Design review: a nanobody against a RelE/ParE family toxin

The target is a bacterial type II toxin-antitoxin system toxin of the RelE/ParE family, and the binder is a nanobody; residues are numbered sequentially along each chain.

Target sequence: MPIIYKIHLARNAERDIEYIFAYLMRERPSAAAKFIYKLEASPARLNYNPARFPKIRERTTRRHTYRRFLFLSYRLVYRIHRNKVLLLRVFHQAQLLRDLE

Starting nanobody, the first parent: QVQLVESGGGLVQAGASLRLSCAASGSDLSIFLGTMGWYRQAPGKQRELVAAINSLGGKTNYADSVKGRFTISRDRAKNMVYLQMNSLKPEDTAVYYCNFYLNSYLGVENSWGQGTQVTVSS

Computed backbone of the complex, before any changes:
């Protein structure tokens, strides 16, 4: 029986999403709509076998395993804890990773 | 699918206040991304928008008949949306429904609660 993970959205990920959305709305409202449209589908790809996506390449100060899922020009950074996927941050792919938790 | 449960309705005198609550459950990300709102339906009338709040950006929208009296707000941590109703009038008497709307790659979701009765006596 496949394990189905619950998706939890961390506060820093909420703030990342709000920031990106506000930026896109000022520059290109259609890009903001596409961002939301694609982002909502991302957790559906993580509720099953979330360990299938690559670990991040950056070194971290915490002992957790961090993984990333790509959509559009962004990385969704997450980790797996028991039966949950913790959505931690959303970065543009060119951004340096900071403060994952 | 996001599920919605309203509470806080009741019978009050004109001029009183009530606070309606809506508990949302389901996908945490969907609730964060969607628009939540309150609609009302009086006997013999069509359901009408009262107030809505976009989760992203926090933009609110109110029916003209309630501006200055009603306030929509949310508590993101609890997945709760509230409607603070002040200076209630008999014309505010209706069943109030919580609504969730999200248009995404996965399709359109338009979910409704079961409703809570608000009755304002003169």
């Amino acid at each position: 029986m496949p394990i189905i993970y619950k998706i939890h959205l961390a506060r820093n990920a909420e703030r990342d999403i709000e920031y990106i959305f506000a930026y896109l709305m000022r520059e290109r409202p259609s890009a903001a709509a596409k961002f939301i449209y694609k982002l909502e589908a991302s957790p559906a790809r993580l509720n099953y076998n979330p360990a299938r996506f690559p670990k991040i390449r950056e070194r971290t100060t915490r002992r957790h395993t961090y993984r990333r899922f790509l959509f559009l020009s962004y990385r969704l950074v997450y980790r797996i804890h028991r039966n949950k996927v913790l959505l931690l941050r959303v970065f543009h792919q060119a951004q340096l990773l900071r403060d994952l938790e | 699918q996001v599920q919605l449960v309203e509470s806080g309705g009741g019978l009050v005198q004109a001029g009183a206040s009530l606070r309606l609550s809506c508990a949302a459950s389901g996908s945490d990300l969907s609730i964060f991304l969607g628009t939540m709102g309150w609609y009302r339906q009086a006997p013999g009338k069509q359901r009408e928008l009262v107030a809505a709040i976009n989760s992203l950006g926090g933009k609110t929208n109110y029916a003209d008949s309630v501006k200055g009296r009603f306030t929509i707000s949310r508590d993101r941590a609890k997945n709760m949306v509230y409607l603070q109703m002040n200076s209630l009038k008999p014309e505010d008497t209706a069943v109030y429904y919580c609504n969730f709307y999200l248009n995404s790659y996965l399709g359109v979701e338009n979910s409704w609660g079961q409703g809570t009765q608000v009755t304002v006596s003169s």

All structures and binding effects described here were computed, and none were measured.

The first variant carried L33Y, S104I, Y105N and L106F. In the parent, Leu33 in CDR1 packed against the target's Ile36, Leu39 and Glu40. The other three sat in CDR3: Ser104 hydrogen-bonded to target Glu40, Tyr105 paired backbone to backbone with target Tyr37 and covered Ala41, and Leu106 lay on Ala41 and Ala44. According to the structural model, the four substitutions together greatly decreased binding to the target, so the parent stayed. The model could not place this variant reliably, leaving no new contacts to read. Tyr33 may have brought unwelcome bulk and polarity to a largely greasy site, but the effects cannot be separated.

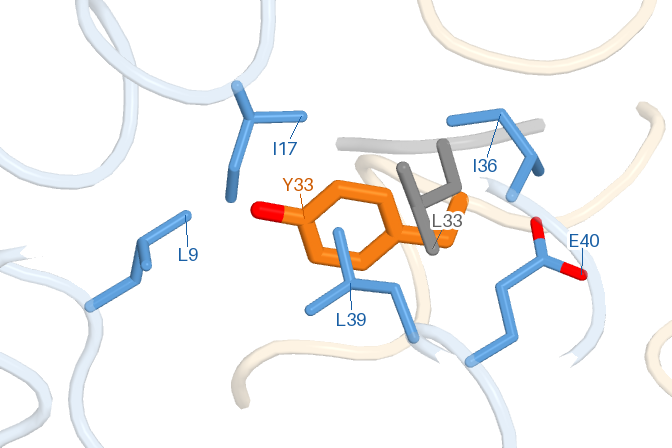
Close-up of L33Y, with the old side chain in gray, the new one in orange and target residues Leu9, Ile17, Ile36, Leu39 and Glu40 in blue. Each close-up shows one of several predicted models, with close polar atoms joined by dashes; only those that persist from model to model count as bonds in the text.

The next variant paired F32R with Y105F. Phe32, in CDR1, packed on the target's Leu9, Glu14, Ile17 and Glu18; Tyr105 made the contacts with Tyr37 and Ala41 already described. The predicted status of the pair was affinity far below the parent's, and the parent was kept. No dependable arrangement emerged for either new side chain. A plausible cost was placing the charge of Arg32 beside Leu9 and Ile17, although Y105F may have contributed.

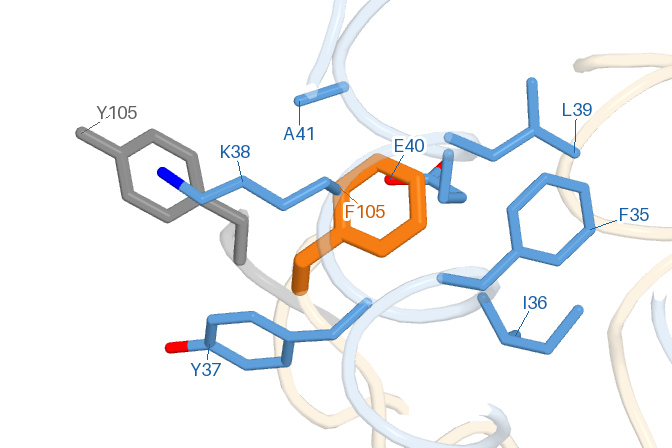
Close-up of Y105F, laid onto the earlier design's pose, near target residues Tyr37, Glu40 and Ala41.

L29F and S104N were then combined. Leu29 in CDR1 packed on the target's Leu9, Leu39 and Pro43, while Ser104 hydrogen-bonded to Glu40 and rested against it. For this pair the model expected binding to fall, and the parent remained in place. The new contacts could not be resolved with confidence. Phe29 is bulkier than Leu and may have fitted less well among those three residues, but S104N was not tested apart from it.

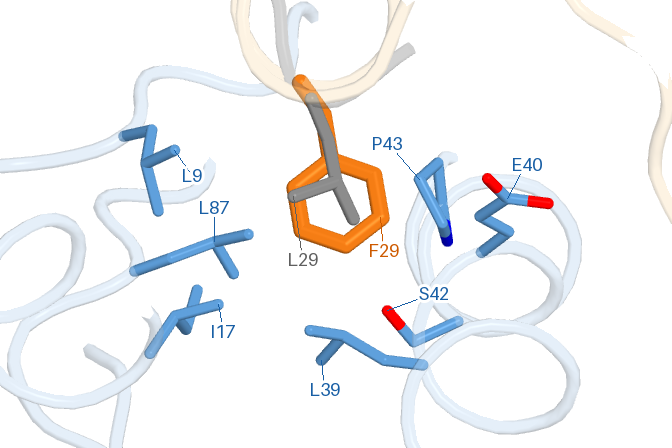
Close-up of L29F, with target residues Leu9, Leu39 and Pro43 among those drawn.

Another variant joined L56Y to the same S104N substitution. Leu56 in CDR2 lay against the target's Ile17, Glu18, Phe21 and Ile36, and Ser104 again faced Glu40. On this prediction, the two substitutions would make binding much weaker, so the parent did not change. The modelled placement was too uncertain to show what Tyr56 touched. Its larger, more polar side chain may have suited the hydrophobic part of this site poorly.

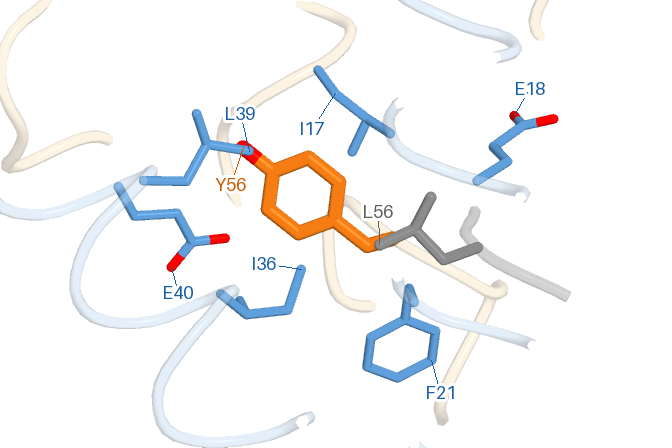
Close-up of L56Y, with target residues Ile17, Glu18, Phe21 and Ile36 among those drawn.

L33A and L106M came next. Leu33 covered the target's Ile36, Leu39 and Glu40, and Leu106 covered Ala41 and Ala44. Against the target, the double variant was predicted to perform worse than the parent, which was retained. Neither new side chain had a trustworthy position. Ala33 offers much less hydrophobic surface than Leu, a likely loss at this site, though L106M could also have mattered.

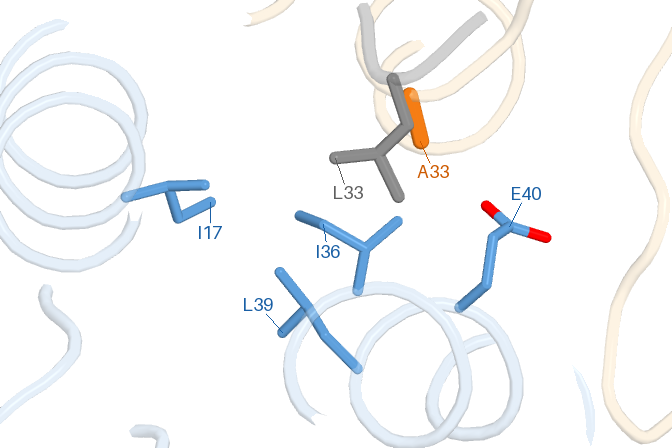
Close-up of L33A, with target residues Ile17, Ile36, Leu39 and Glu40.

The following variant held D28Y and Y105M. Asp28 in CDR1 used its side chain to hydrogen-bond to the backbone of target Leu9; Tyr105 paired with the Tyr37 backbone and packed on Tyr37 and Ala41. In this variant, the predicted interaction with the target was weakened, and the parent carried on. The replacement contacts remained unclear. Tyr28 gives up the negative charge of Asp, which may have hurt, but Y105M changed a second contact at the same time.

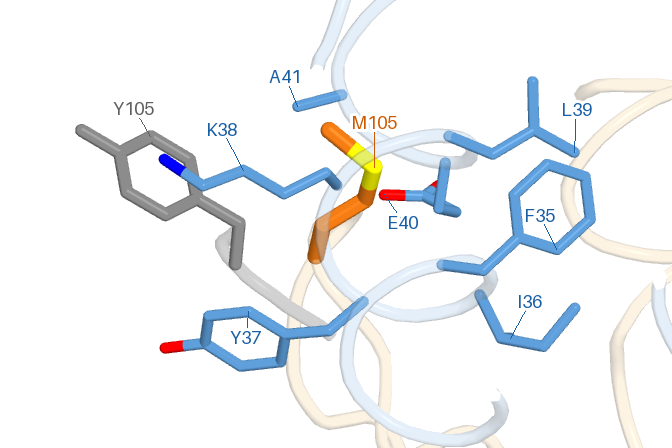
Close-up of Y105M, laid onto the earlier design's pose, with target residues Tyr37, Glu40 and Ala41 among those drawn.

D28E was next combined with L102K. Asp28 held the backbone of target Leu9, and Leu102 in CDR3 packed on target Glu40. According to the structural model, this pair increased binding to the target, and the variant became the new parent. Glu28 kept the bond to Leu9 and added a hydrogen bond and packing with His8, while Lys102 still rested on Glu40. Ser30 lost its hydrogen bond to Glu40. The longer reach of Glu28 probably explains the added His8 contact; how much each substitution contributed is unknown.

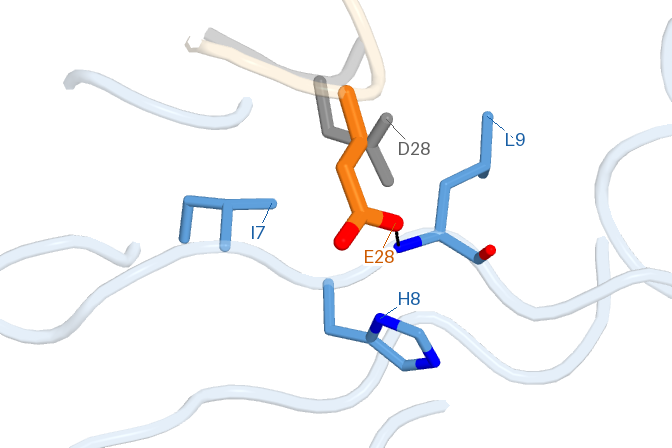
Close-up of D28E, with target residues Ile7, His8 and Leu9.

Four substitutions followed on that parent: S30L, K59R, S104G and V108I. Ser30, Lys59 and Val108 had no steady contact with the target, and Ser104 now made only slight contact with Glu40. The predicted status of this variant was affinity improved over the parent, and all four changes were carried forward. Gly104 lightly touched Tyr37 and Glu40, and the backbone of Tyr105 gained a hydrogen bond to Glu40. That bond may have helped, but the contacts do not show which substitution produced the gain.

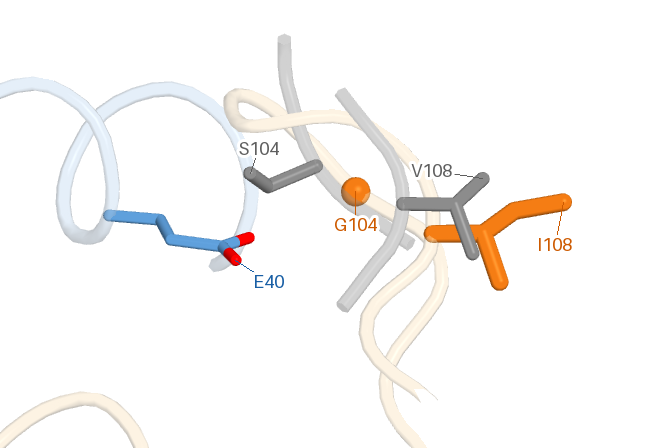
Close-up of S104G and V108I, with target residue Glu40.

S55V and Y105W were then tried together. Ser55 in CDR2 brushed target Glu18, while Tyr105 packed on Tyr37, Glu40 and Ala41 and held Glu40 through its backbone. For this variant, the model expected binding to fall sharply, and the parent was unchanged. It gave no reliable view of the new contacts. Trp105 is larger than Tyr and may have been hard to accommodate, though S55V leaves the cause open.

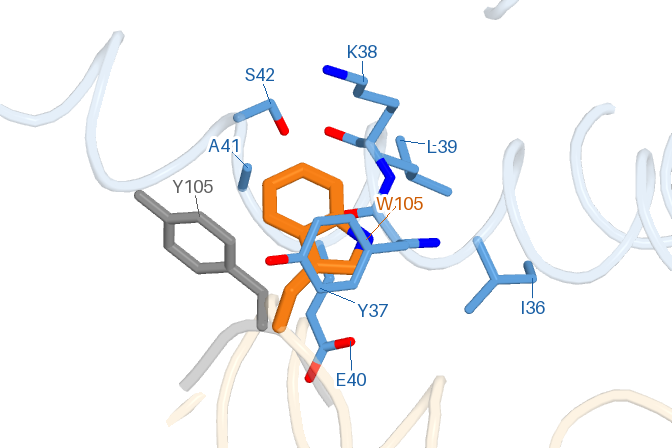
Close-up of Y105W, laid onto the earlier design's pose, with target residues Tyr37, Glu40 and Ala41 among those drawn.

The next pair was L56G and K102A. Leu56 packed on the target's Glu18, Phe21 and Ile36; Lys102 packed on Glu40 and formed a salt bridge with it. On this prediction, the pair would make binding far weaker, so the parent stood. Its interface could not be modelled securely. Gly56 has no side chain to cover the hydrophobic site and Ala102 has no charge to pair with Glu40, so either loss could have contributed.

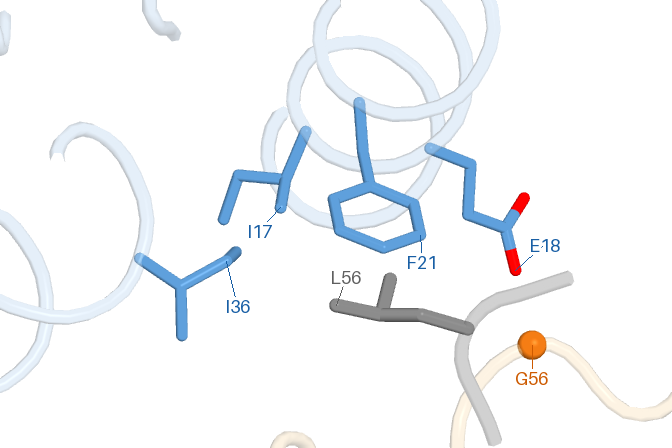
Close-up of L56G, laid onto the earlier design's pose, with target residues Ile17, Glu18, Phe21 and Ile36.

E28S and F32L then changed two CDR1 positions. Glu28 bonded to His8 and the Leu9 backbone and packed on His8; Phe32 packed on Leu9, Glu14, Ile17 and Glu18. Against the target, this form was predicted to perform worse than the parent, which was kept. Ser28 retained the Leu9 bond but lost His8, and Leu32 no longer reached Glu18. Arg76 gained packing on Glu14, while Lys102 lost its packing on Glu40. The smaller side chains probably gave up useful contact, without showing which loss mattered more.

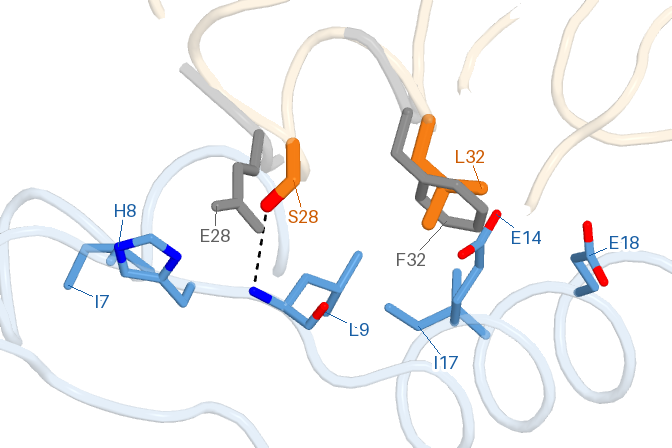
Close-up of F32L and E28S, with target residues His8, Leu9, Glu14, Ile17 and Glu18 among those drawn.

L33F was next joined to K102L. Leu33 packed on the target's Ile36 and Glu40, and Lys102 held Glu40 by a salt bridge. In this variant, the predicted interaction with the target was greatly weakened, and the parent remained. The binder shifted: Phe33 packed on Leu39 and Glu40, Leu102 barely met Glu40, and Leu56 gained Ile17. Glu28 lost its packing on His8, Phe32 lost Glu18, and the backbone bond from Tyr105 to Glu40 disappeared. Leu102 cannot replace the charge pairing of Lys, a probable part of the cost.

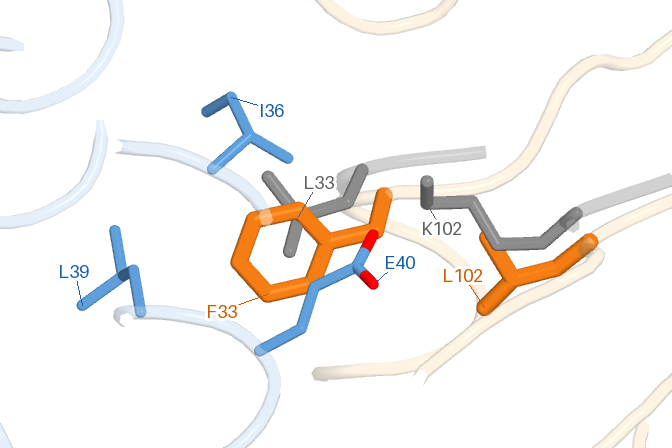
Close-up of L33F and K102L, with target residues Ile36, Leu39 and Glu40.

The next variant carried T35V and S55N. Thr35 in CDR1 had no steady target contact, and Ser55 only grazed target Glu18. According to the structural model, these substitutions increased binding to the target, and the variant became the parent. Val35 still made no steady contact and Asn55 still only grazed Glu18, while a salt bridge from Arg76 to Glu18 was lost. These contacts do not explain the predicted gain.

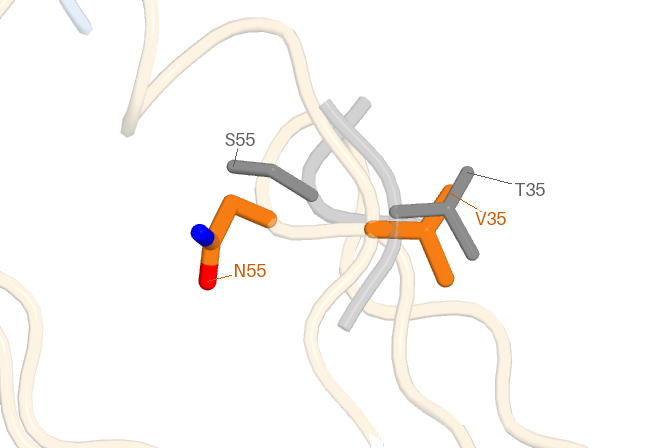
Close-up of S55N and T35V, with no target residue close enough to be drawn.

L29F returned, now with F32H. Leu29 packed on the target's Leu9, Leu39 and Pro43, and Phe32 on Leu9, Glu14, Ile17 and Glu18. The predicted status of the pair was affinity well below the parent's, so neither change was kept. The new side chains could not be positioned dependably. His32 is more polar than Phe and may have been a poorer match for Leu9 and Ile17, but L29F was changed alongside it.

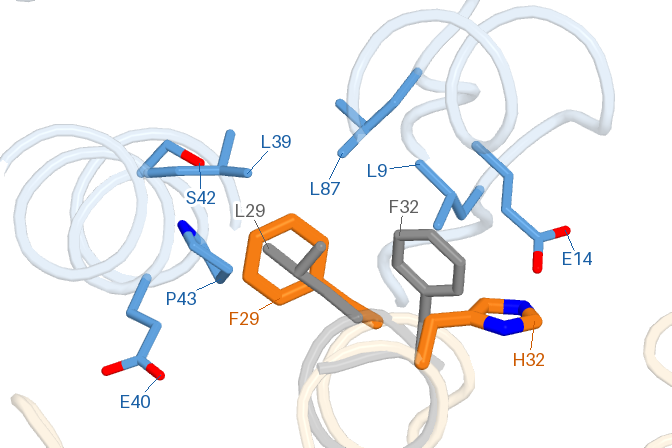
Close-up of L29F and F32H, with target residues Leu9, Glu14, Leu39 and Pro43 among those drawn.

E28T, I31F, N55L and L56F were then introduced together. Glu28 held His8 and the Leu9 backbone, Ile31 had no steady contact, Asn55 grazed Glu18, and Leu56 packed on Glu18, Phe21 and Ile36. For this variant, the model expected a large fall in binding, and the parent was retained. The binder moved, taking Phe56 to the target's Leu9, Leu39, Pro43 and Leu87. Thr28, Phe31 and Leu55 made no steady contacts, Leu29 lost Leu39 and Pro43, and Phe32 lost Leu9. Phe56 is bulkier than Leu and may have favored the shift, though four changes came together.

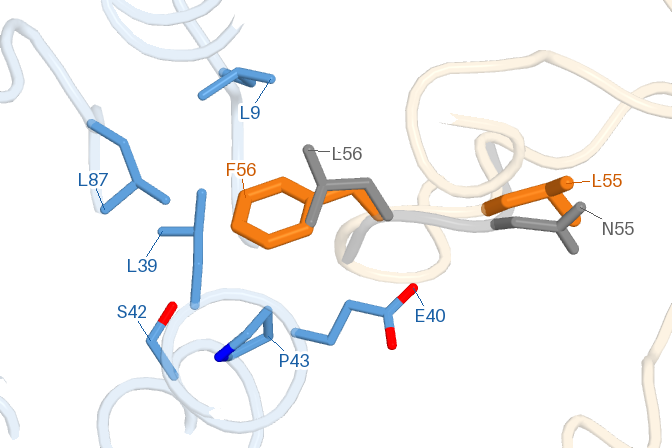
Close-up of L56F and N55L, with the old binder laid onto the new pose, near target residues Leu9, Leu39, Pro43 and Leu87.

E28T was next paired with L56I, changing the same Glu28 contacts with His8 and Leu9 and the same Leu56 packing on Glu18, Phe21 and Ile36. On this prediction, the pair would make binding much weaker, and the parent was unchanged. Thr28 kept its bond to the Leu9 backbone but lost His8; Ile56 packed only on Phe21. Thr is shorter than Glu and uncharged, which probably explains the lost His8 contact, while the narrower coverage by Ile56 may also have counted.

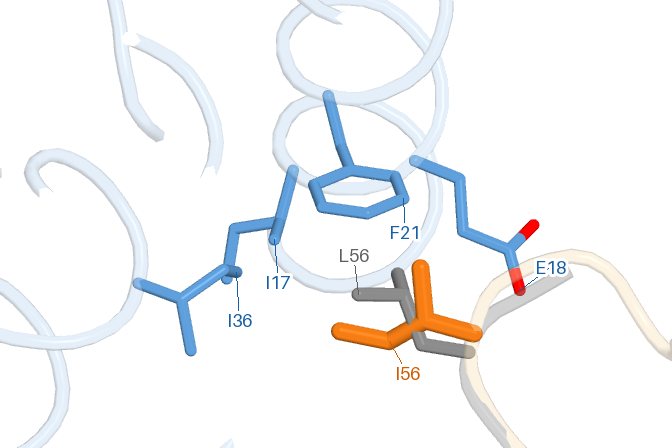
Close-up of L56I, with target residues Ile17, Glu18, Phe21 and Ile36.

The next variant combined L33F, K102R, G104P and L106I. Leu33 packed on Ile36 and Glu40, Lys102 formed its salt bridge with Glu40, Gly104 lightly touched Tyr37 and Glu40, and Leu106 brushed Glu40. Against the target, this form was predicted to perform far worse than the parent, which stayed in use. Phe33 reached Ile17, Ile36, Leu39 and Glu40, and Ile106 packed on Glu40, but Arg102 and Pro104 had no steady contact. Leu29 lost Leu39, and Tyr105 lost Tyr37 and its backbone bond to Glu40. Arg102 kept the positive charge without keeping the salt bridge, so charge alone was probably not enough here.

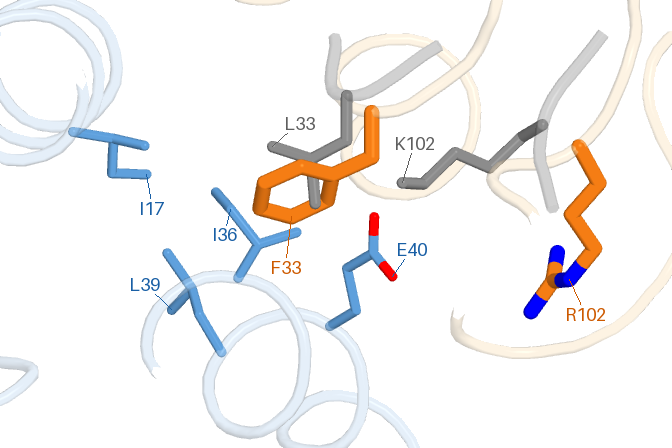
Close-up of L33F and K102R, with target residues Ile17, Ile36, Leu39 and Glu40.

L33F and L56F were then combined. Leu33 packed on the target's Ile36 and Glu40, and Leu56 on Glu18, Phe21 and Ile36. In this variant, the predicted interaction with the target was greatly weakened, and the parent was kept. Phe33 added Ile17 and Leu39, Phe56 added Ile17, and Arg76 gained a salt bridge with Glu18. Yet Leu29 lost Leu39, Phe32 lost Glu18, and Tyr105 lost its backbone bond to Glu40. The extra bulk may have disturbed neighboring contacts, but the contacts alone do not account for so large a drop.

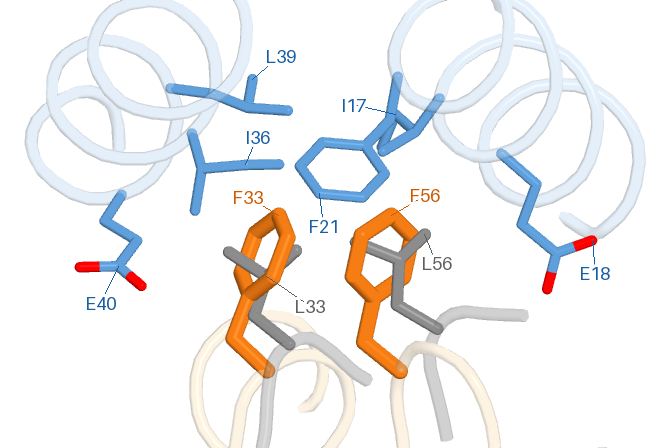
Close-up of L56F and L33F, with target residues Ile17, Glu18, Phe21, Ile36, Leu39 and Glu40.

Another variant carried L30Y, L33I, L56M and Y105L. Leu30 barely met Glu40; Leu33 packed on Ile36 and Glu40, Leu56 on Glu18, Phe21 and Ile36, and Tyr105 on Tyr37, Glu40 and Ala41, with its backbone bonded to Glu40. According to the structural model, the four substitutions decreased binding to the target, and the parent was not replaced. In a different pose, Tyr30 hydrogen-bonded to Glu14, Ile33 kept only Ile36, and Met56 packed on Ala33 and Ile36. Leu105 moved to Leu9, Leu39 and Leu87 while keeping its backbone bond. Losing the aromatic ring at position 105 may have favored this move, but the combined changes prevent a firm assignment.

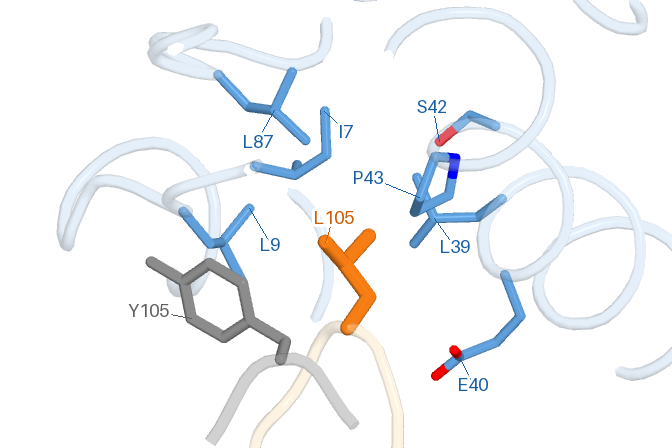
Close-up of Y105L, with the old binder laid onto the new pose, near target residues Leu9, Leu39 and Leu87.

The overall best was therefore the parent carrying D28E, S30L, T35V, S55N, K59R, L102K, S104G and V108I, with predicted binding far stronger than that of the starting nanobody.

Final nanobody: QVQLVESGGGLVQAGASLRLSCAASGSELLIFLGVMGWYRQAPGKQRELVAAINNLGGRTNYADSVKGRFTISRDRAKNMVYLQMNSLKPEDTAVYYCNFYKNGYLGIENSWGQGTQVTVSS

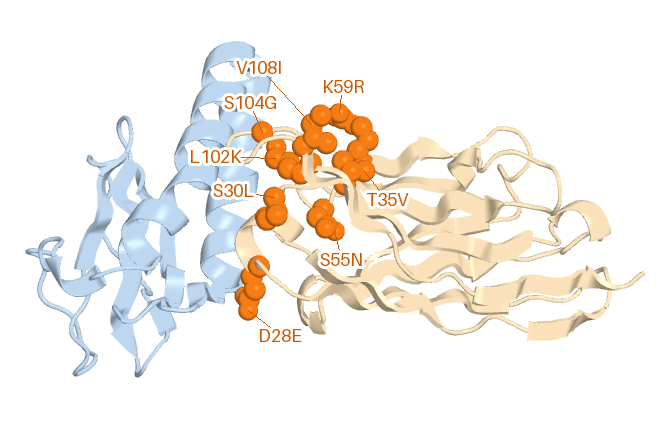
The whole final complex, with the target in pale blue, the binder in pale orange and the side chains that differ from the start shown as orange spheres.

For this target, the predictions favor a hydrophobic core flanked by well-placed charges. Binder Leu29, Phe32, Leu33 and Leu56 cover a surface formed by target Leu9, Ile17, Phe21, Ile36, Leu39 and Pro43. Keep those four residues as the default. Smaller, larger and more polar replacements at 33 and 56 all accompanied predicted losses, as did Phe at 29 and Arg, Leu or His at 32. Every one was tested with companions, so these are cautions rather than isolated effects. Extra contacts are not a sufficient goal either: Phe33 often gained some, yet each time the Tyr105 backbone bond to Glu40 was lost.

At position 28, the predictions favor a negatively charged side chain long enough to reach target His8 while holding the Leu9 backbone. Glu did both; Ser and Thr lost His8. At 102, Lys suits the acidic Glu40, whereas Ala, Leu and even Arg came with losses. Tyr105 is worth keeping for its packing and backbone bond, since no replacement tried there accompanied a gain. Arg76, never varied, forms a predicted salt bridge with target Glu14 in the final design, though it also lies near the like-charged Arg11.

Gly104 is compatible with the improved design, while Asn, Ile and Pro there appeared only in weaker combinations. The gains that came with changes at 30, 35, 55, 59 and 108 are harder to teach from, because those residues make little or no steady contact and were never tested singly. Avoid crowding the hydrophobic core, placing charge at position 32, or giving up the pairing between Lys102 and Glu40.